# Shaping a minibinder for a Ruegeria GFA family protein

The target is a GFA family protein from Ruegeria.

Target sequence: MSCVTCHCDSCRRQCAAPMTTYFGVRDGQWCWTGEAPKTFNSSPGVERCFCPNCGTPISFRSQSMSDVLHLYVATLEDPNQLEPTLHVAHEEKLHWLKLGDDLPTCIGPDYTKVQPLP

Starting binder: MEEVKKFLRENKILFTVISDRSLMAIPVGFAVEETDEGFKIFLSPNSPEPDFKSKDEKEVIDKLREIIKRNN

Computed backbone of the complex, before any changes:
Amino acid sequence: MSCVTCHCDSCRRQCAAPMTTYFGVRDGQWCWTGEAPKTFNSSPGVERCFCPNCGTPISFRSQSMSDVLHLYVATLEDPNQLEPTLHVAHEEKLHWLKLGDDLPTCIGPDYTKVQPLP
Amino acid sequence: MEEVKKFLRENKILFTVISDRSLMAIPVGFAVEETDEGFKIFLSPNSPEPDFKSKDEKEVIDKLREIIKRNN
């Protein structure tokens, strides 16, 4: 499972946070309950899910990676079980957010073509 | 649904807490929901109907033990 920290505007808005961390799961690795989460399209080709009962942001899926559901690490019962290895959409990072890690960064959300920023 | 969560932790099953009444276990791929009518287990992402339901949390845990065994 790939785990990344995303700085994009859509993720920030969905999570009401300066950044968020998510991991990917493929078909057969996830299942909704019978009361499906509520969805909306945050931008063309990106569908985001949240719980209508408690408001929790849960996931998103993009057409560019249509076989992957991205779940937010903060929804794990123990969020320390997965650690991000990469910053994505780093060009959208809030300039006042100071992070102490040395993880590689990339432009845009596509972590499958990782090239660290210079 | 504290006993279900305890069971999952003891068996080292990674799960997300979707709400105070629902969770999703990954990558094994099931979900559990607690309702006023009892507990429901979901095994298929495309079905709104549970694959198992019971008012007895112990029966739910026994069923989850079965499901986890099959995925080993």
């Amino acid at each position: 499972m790939s785990c990344v920290t995303c700085h994009c505007d859509s993720c920030r808005r969905q999570c009401a946070a300066p950044m968020t961390t998510y991991f990917g799961v493929r078909d057969g690795q996830w299942c909704w309950t019978g009361e499906a989460p509520k969805t909306f399209n945050s931008s063309p080709g990106v569908e985001r899910c949240f719980c209508p009962n408690c408001g929790t942001p849960i996931s998103f899926r993009s057409q560019s990676m249509s076989d992957v559901l991205h779940l937010y690490v903060a929804t794990l019962e123990d969020p320390n079980q997965l650690e991000p290895t990469l910053h994505v959409a780093h060009e959208e990072k809030l300039h006042w957010l100071k992070l102490g890690d040395d993880l590689p960064t990339c432009i845009g959300p596509d972590y499958t073509k990782v090239q660290p920023l210079p | 649904m504290e006993e279900v969560k305890k069971f999952l932790r003891e068996n080292k099953i990674l799960f997300t807490v979707i709400s105070d009444r629902s969770l999703m276990a990954i990558p094994v791929g099931f979900a559990v929901e607690e309702t006023d009518e009892g507990f429901k287990i979901f095994l298929s992402p495309n079905s709104p109907e549970p694959d198992f339901k019971s008012k007895d949390e112990k029966e739910v845990i026994d069923k989850l033990r079965e499901i986890i065994k099959r995925n080993n």

All structures and binding effects here are predicted rather than measured, and they may be mistaken.

## Around target Gln29 to Gly34

Problem: What do the binder mutations Ala25→Gly, Pro27→Val and Phe42→Tyr do to the starting design?

Solution: They are predicted to boost binding greatly. Unlike proline, Val27 has a backbone NH, and it forms a backbone hydrogen bond with target Gln29 while resting against Leu117. Tyr42 keeps the ring's contacts with target Thr33 and Gly34 and adds a hydrogen bond to the Gly34 backbone. Binder position 25 stays peripheral, and Ile26 loses target Trp30. The new bonds plausibly explain the gain, though no mutation is tested alone. This candidate becomes the template, the design on which mutations are made.

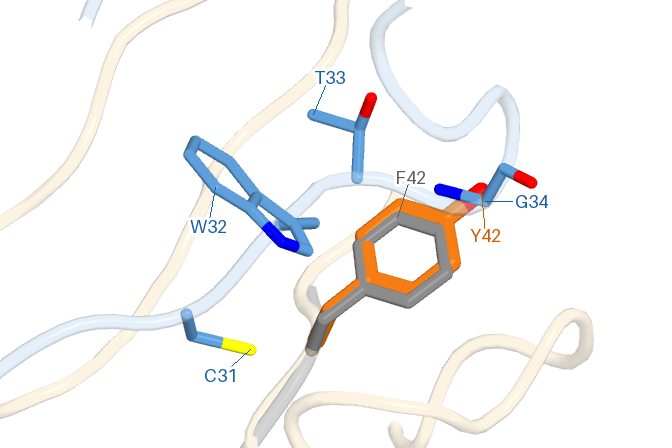
Phe42→Tyr, with the old side chain gray, the new one orange, and target Cys31 to Gly34 blue. Here and below, any dashes link polar atoms that lie close in one sampled model; the discussion ignores those that don't recur across predictions.

Problem: How does the template respond to Lys5→Glu, Phe30→Leu and Glu33→Asp?

Solution: Predicted binding diminishes sharply, and the binder cannot be placed reliably. Binder Lys5 and Phe30 only grazed the target, while Glu33 lay against target Thr33. The new Glu5 might repel nearby target Glu77.

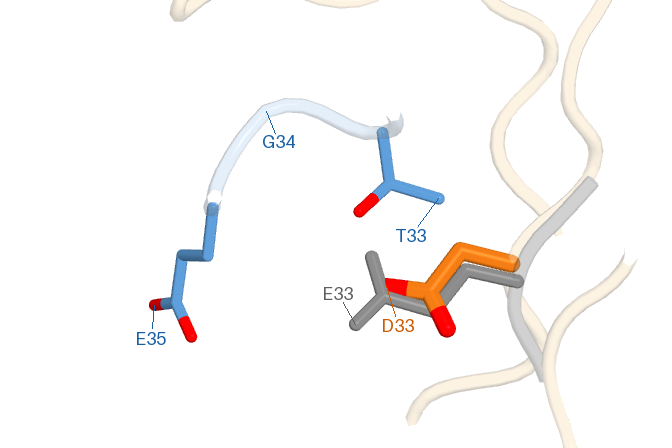
Glu33→Asp beside target Thr33, Gly34 and Glu35.

Problem: What about Leu14→Gln, Glu33→Asp and Leu43→Arg?

Solution: This set is predicted to be strongly deleterious, with no dependable complex. Binder Leu43 hardly met the target, but Leu14 sat against target Leu76 and Gln81, where polar glutamine may sacrifice hydrophobic contact.

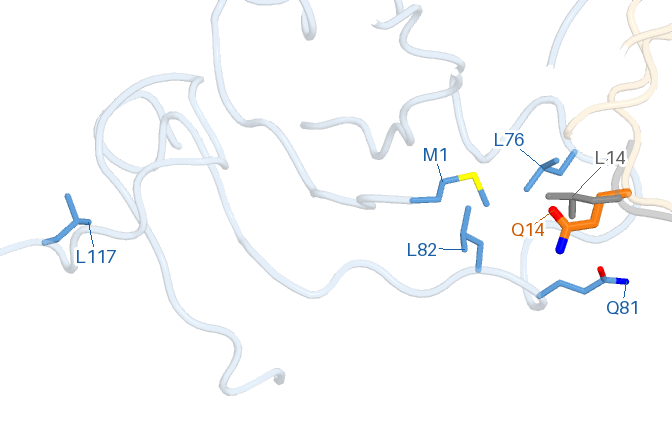
Leu14→Gln near target Leu76, Gln81 and Leu82.

Problem: What follows from Phe30→Pro, Glu33→Asp and Tyr42→Pro?

Solution: Binding is predicted to diminish greatly, leaving the binder's position uncertain. Both prolines fall in binder strands, where they probably disrupt backbone pairing, and one removes the ring that covered target Thr33 and Gly34.

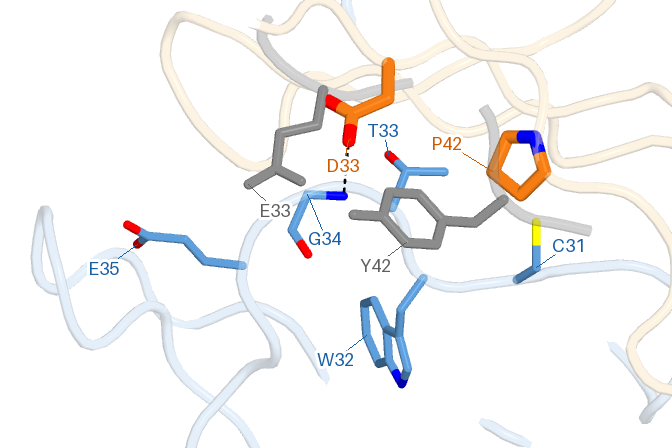
Tyr42→Pro and Glu33→Asp along target Cys31 to Glu35.

## Target Ile58, Leu76 and Leu117

Problem: How does a candidate with Ile18→Pro, Val27→Ala and Ala31→Ser fare?

Solution: The combination is predicted to be highly deleterious. Binder Pro18 keeps target Ile58 but loses Cys51 and a hydrogen bond to Thr56. Ala27 no longer reaches target Leu117, and Tyr42 loses its bond to target Gly34. Ser31 gains hydrogen bonds to the target backbone at Trp32 and Thr33, apparently too little compensation.

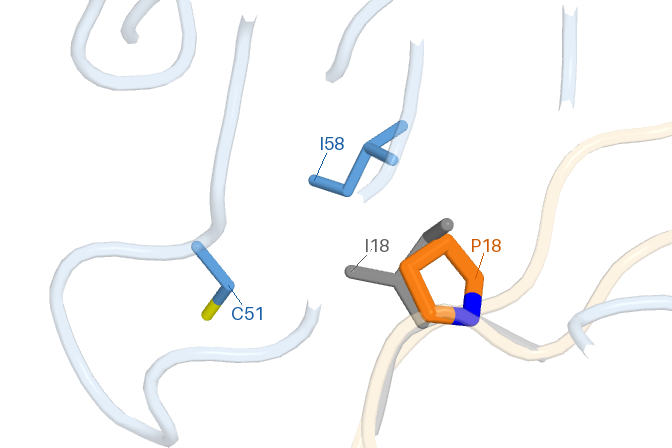
Ile18→Pro beside target Cys51 and Ile58.

Problem: What happens with Val27→Thr, Gly29→Gln and Leu43→Phe?

Solution: Modelled binding diminishes steeply. The binder shifts, its Gln29 settling against target Trp30, which Phe43 only brushes. Thr27 holds neither of valine's contacts, suggesting that the loop has lost an anchor.

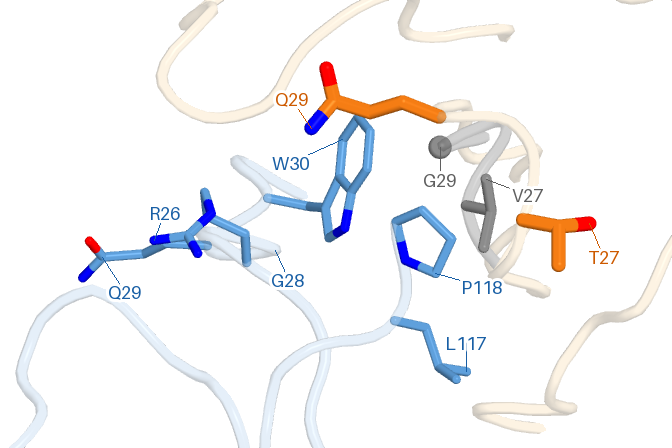
Gly29→Gln and Val27→Thr near target Gln29, Trp30 and Leu117.

Problem: What is the effect of Leu14→Pro, Phe15→Leu and Glu33→Thr?

Solution: It is predicted to be severely deleterious, and no trustworthy arrangement emerges. Proline removes the leucine that met target Leu76 and may distort the adjoining backbone bond between binder position 15 and target Glu77.

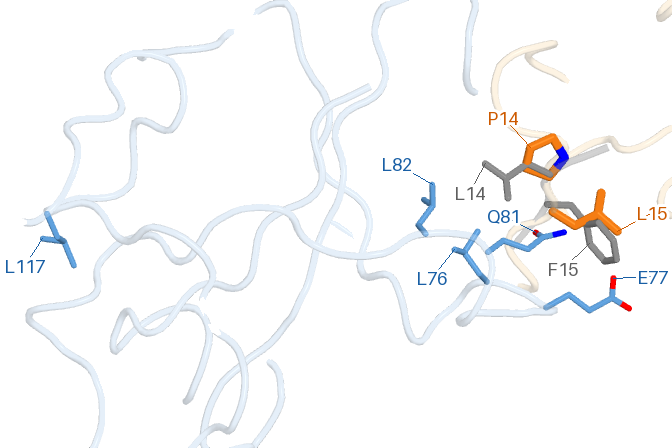
Phe15→Leu and Leu14→Pro near target Leu76, Glu77 and Gln81.

Problem: Where do Leu14→Phe, Ile18→Val and Val27→Ala lead?

Solution: They are predicted to diminish binding greatly. Binder Phe14 trades target Leu76 for Met1 and Leu82. The smaller Val18 and Ala27 give up target Cys51 and Leu117 respectively, and the hydrogen bonds to target Thr56 and Gly34 disappear. Looser packing is a likely cost.

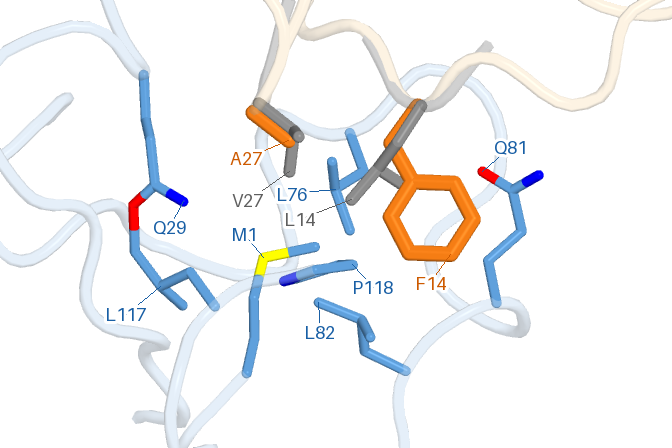
Leu14→Phe and Val27→Ala among target Met1, Leu76, Leu82 and Leu117.

## Target Thr33 and the Thr75 to Glu77 edge

Problem: What comes of Ala31→Gly, Glu33→Gln and Leu43→Met?

Solution: The set is predicted to be roughly neutral, so the template stays. Binder Gly31 and Gln33 loosen against target Thr33, Met24 loses target Trp30, and Met43 remains marginal. Removing a negative charge near target Glu35, plus a new hydrogen bond from binder Ser22 to target Thr33, may offset those losses.

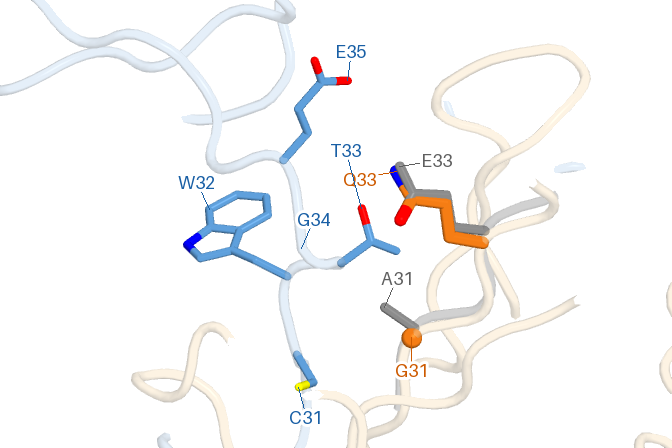
Glu33→Gln and Ala31→Gly along target Cys31 to Glu35.

Problem: How do Phe15→Tyr, Val17→Asp and Phe30→Thr play out?

Solution: A strongly deleterious effect is predicted, without a credible bound structure. Binder Val17 bonded to the backbone of target Thr75 and leaned on Glu77, so aspartate here probably brings like charges together.

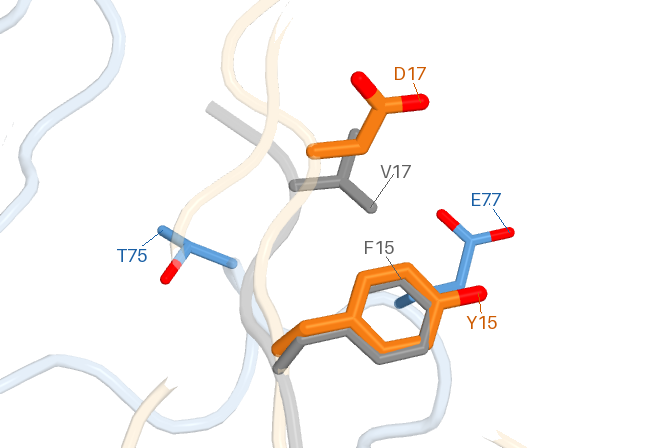
Phe15→Tyr and Val17→Asp beside target Thr75 and Glu77.

Problem: What if the template takes Leu14→Phe, Phe15→Met and Val27→Lys?

Solution: Binding is predicted to diminish. Binder Met15 and Lys27 preserve the existing contacts, while Phe14 leaves target Leu76 for Leu82 and Leu117. That move, or lysine's charge near hydrophobic target Leu117, could be responsible.

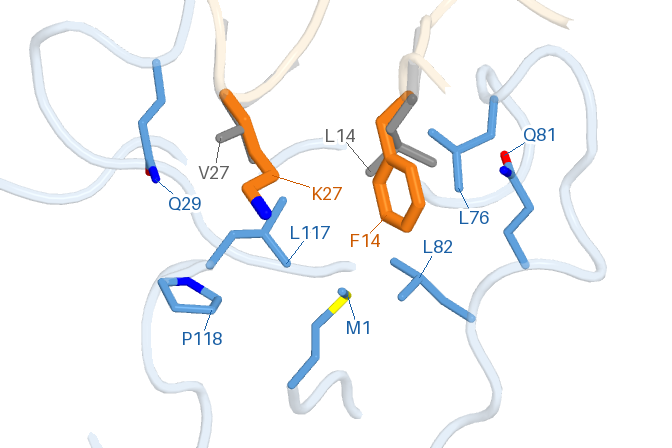
Leu14→Phe and Val27→Lys near target Leu76, Leu82 and Leu117.

Problem: How do Phe15→His, Ile26→Met and Val27→Leu compare with the template?

Solution: They are predicted to be markedly deleterious. The local contacts do not explain it: His15 and Leu27 keep their partners, and Met26 fits more closely against target Phe23, Trp30 and Leu71. Elsewhere, binder Thr16, Ala31 and Glu33 lose target Leu76, Cys31 and Thr33 respectively, perhaps because the altered loop changes the overall fit.

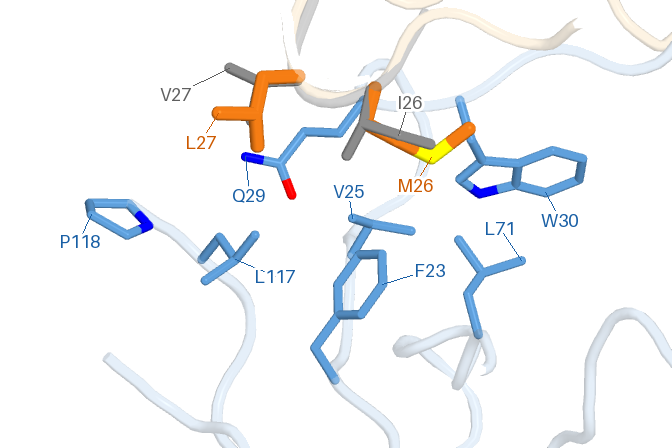
Val27→Leu and Ile26→Met among target Phe23, Trp30, Leu71 and Leu117.

Problem: What do Val17→Gln, Glu33→Asp and Tyr42→Phe bring?

Solution: Expected binding diminishes. Binder Gln17 keeps its backbone bond to target Thr75 but comes away from Glu77, while Asp33 still meets target Thr33. Phe42 lacks the hydroxyl that bonded to target Gly34, consistent with a useful role for tyrosine.

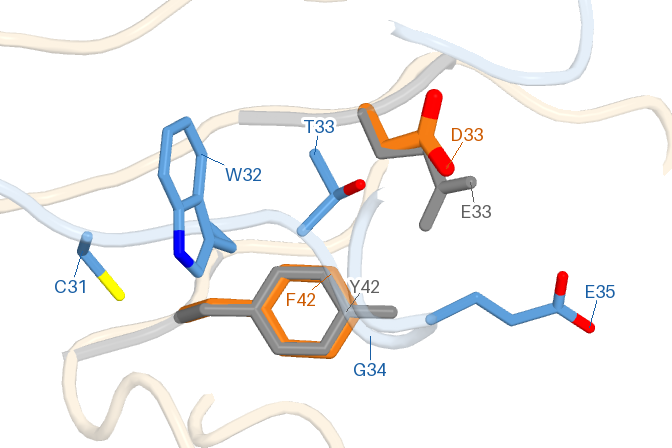
Tyr42→Phe and Glu33→Asp beside target Thr33, Gly34 and Glu35.

Problem: And Ile18→Met, Glu33→Asn and Tyr42→Gln?

Solution: These mutations are predicted to be deleterious. Binder Met18 holds target Ile58 but swaps Cys51 for Thr33, while Asn33 and Gln42 scarcely reach the target. Binder Val17 also loses its backbone bond to target Thr75, suggesting that the disturbance spreads.

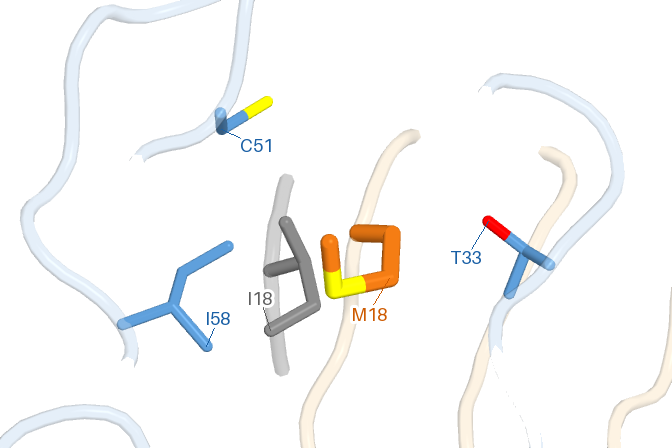
Ile18→Met among target Thr33, Cys51 and Ile58.

Problem: What results from Thr16→Met, Ser22→Leu and Val27→Thr?

Solution: Computed binding diminishes drastically, with no reliable docking. Binder Thr16 nestled against target Thr75 and Leu76, and Ser22 skimmed target Thr33, so larger side chains may crowd these spots. Thr27 also makes the partner of target Leu117 more polar.

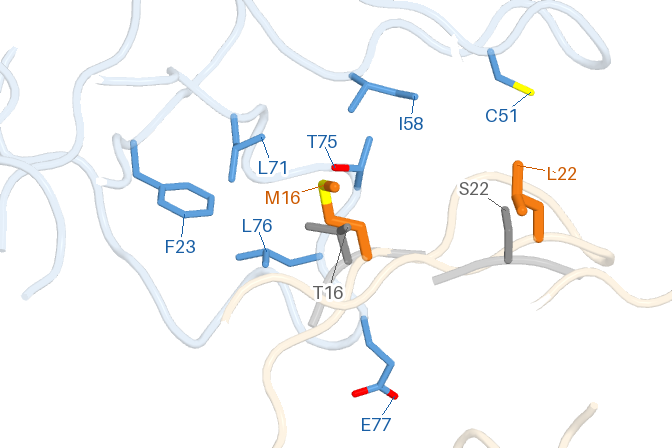
Thr16→Met and Ser22→Leu near target Phe23, Ile58, Thr75 and Leu76.

Problem: How does the binder take Ser19→Thr, Ala31→Asn and Tyr42→Lys?

Solution: The trio is predicted to be highly deleterious. Binder Thr19 remains peripheral and Asn31 keeps alanine's contacts, but Lys42 abandons target Thr33 and Gly34 for Cys31. Binder Val17 loses target Thr75 and Glu77, as in the Gln42 candidate, hinting that a ring at position 42 helps seat the binder.

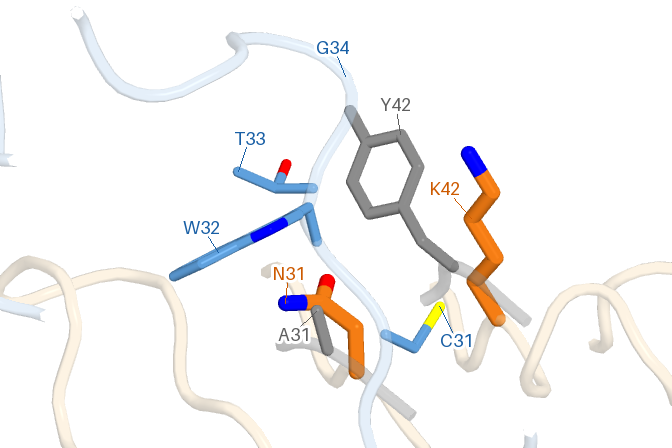
Ala31→Asn and Tyr42→Lys along target Cys31 to Gly34.

## Around target Phe23 and Leu76

Problem: What changes with Thr16→Val, Val17→Thr and Ile18→Pro?

Solution: This candidate is predicted to have diminished binding. Binder Val16 retains threonine's contacts, and Thr17 adds a hydrogen bond to target Glu77. However, Pro18 loses target Cys51 and Met24 loses target Trp30. Proline may also strain the binder strand.

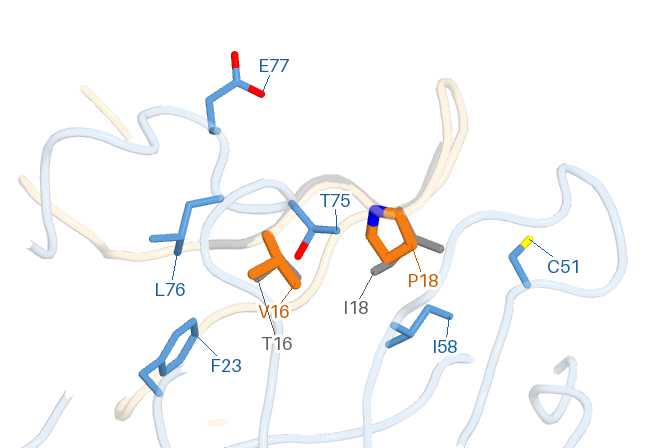
Ile18→Pro and Thr16→Val near target Cys51, Ile58, Thr75 and Leu76.

Problem: What happens after Ile26→Leu, Val27→Ala and Gly29→Ser?

Solution: The prediction is strongly deleterious, and the complex is too uncertain to interpret. Binder Ile26 and Gly29 made only glancing contacts. Ala27 probably forfeits target Leu117 again, and serine may restrict a backbone shape that glycine allowed.

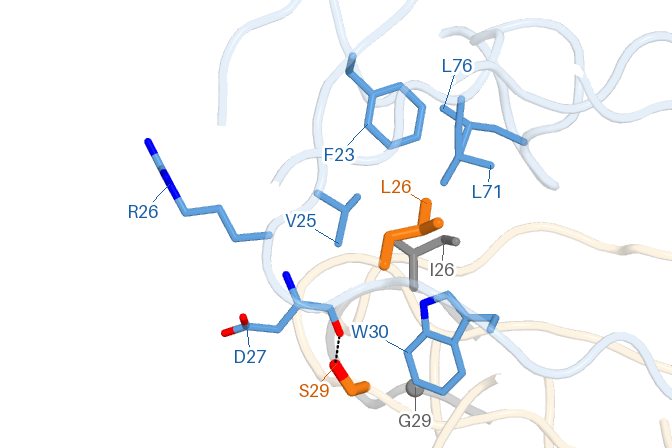
Ile26→Leu and Gly29→Ser near target Phe23, Val25, Trp30 and Leu71.

Problem: What do Thr16→Ala, Val32→Ala and Pro45→Asn do?

Solution: They are predicted to be beneficial, and this candidate becomes the template. Where binder Pro45 lay on target Trp30, Asn45 meets Cys31 and hydrogen-bonds to the Trp32 backbone. Ala16 keeps target Thr75 but releases Leu76, and Ala32 stays marginal. Binder Met24 gains target Leu71 and Ala31 gains target Trp32, although Ile18 loses target Cys51. The new bond and adjusted packing may both contribute.

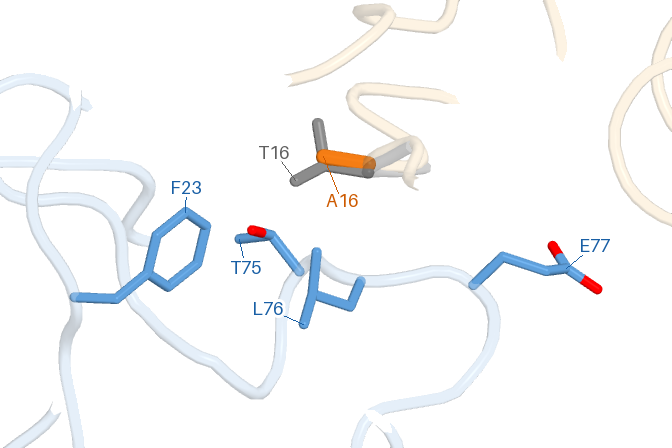
Thr16→Ala near target Phe23, Thr75, Leu76 and Glu77.

## The whole interface

The best design overall carries Ala25→Gly, Pro27→Val and Phe42→Tyr together with Thr16→Ala, Val32→Ala and Pro45→Asn. It is predicted to bind far better than the start, and its interface is modelled with confidence.

Final binder: MEEVKKFLRENKILFAVISDRSLMGIVVGFAAEETDEGFKIYLSNNSPEPDFKSKDEKEVIDKLREIIKRNN

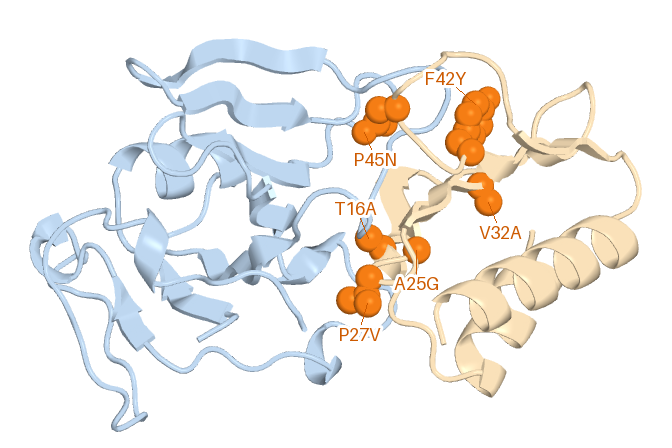
The final complex, with the target pale blue, the binder pale orange, and side chains that differ from the start as orange spheres.

The predictions favor backbone pairing supported by hydrophobic packing, though side-chain preferences are inferences because mutations always came in groups. Binder Phe15 and Val17 pair with the backbone of target Glu77 and Thr75, with a small residue between them, while Arg9 forms a salt bridge to target Glu77. Aliphatic side chains suit binder positions 14, 18 and 27: leucine against target Leu76, isoleucine against Ile58, and valine against Leu117, its backbone bonded to Gln29.

Binder Met24 and Ile26 cover the target's hydrophobic Phe23, Trp30, Trp32 and Leu71. Along target Cys31 to Gly34, the favored binder offers small Ala31, aromatic Tyr42 and hydrogen-bonding Asn45. The tyrosine's packing persists in the final model, although its hydrogen bond does not.

The predictions argue against prolines in the binder's strands, added negative charge near target Glu77, a long side chain at binder position 16, replacing Leu14, Ile18 or Val27, and removing the ring at position 42.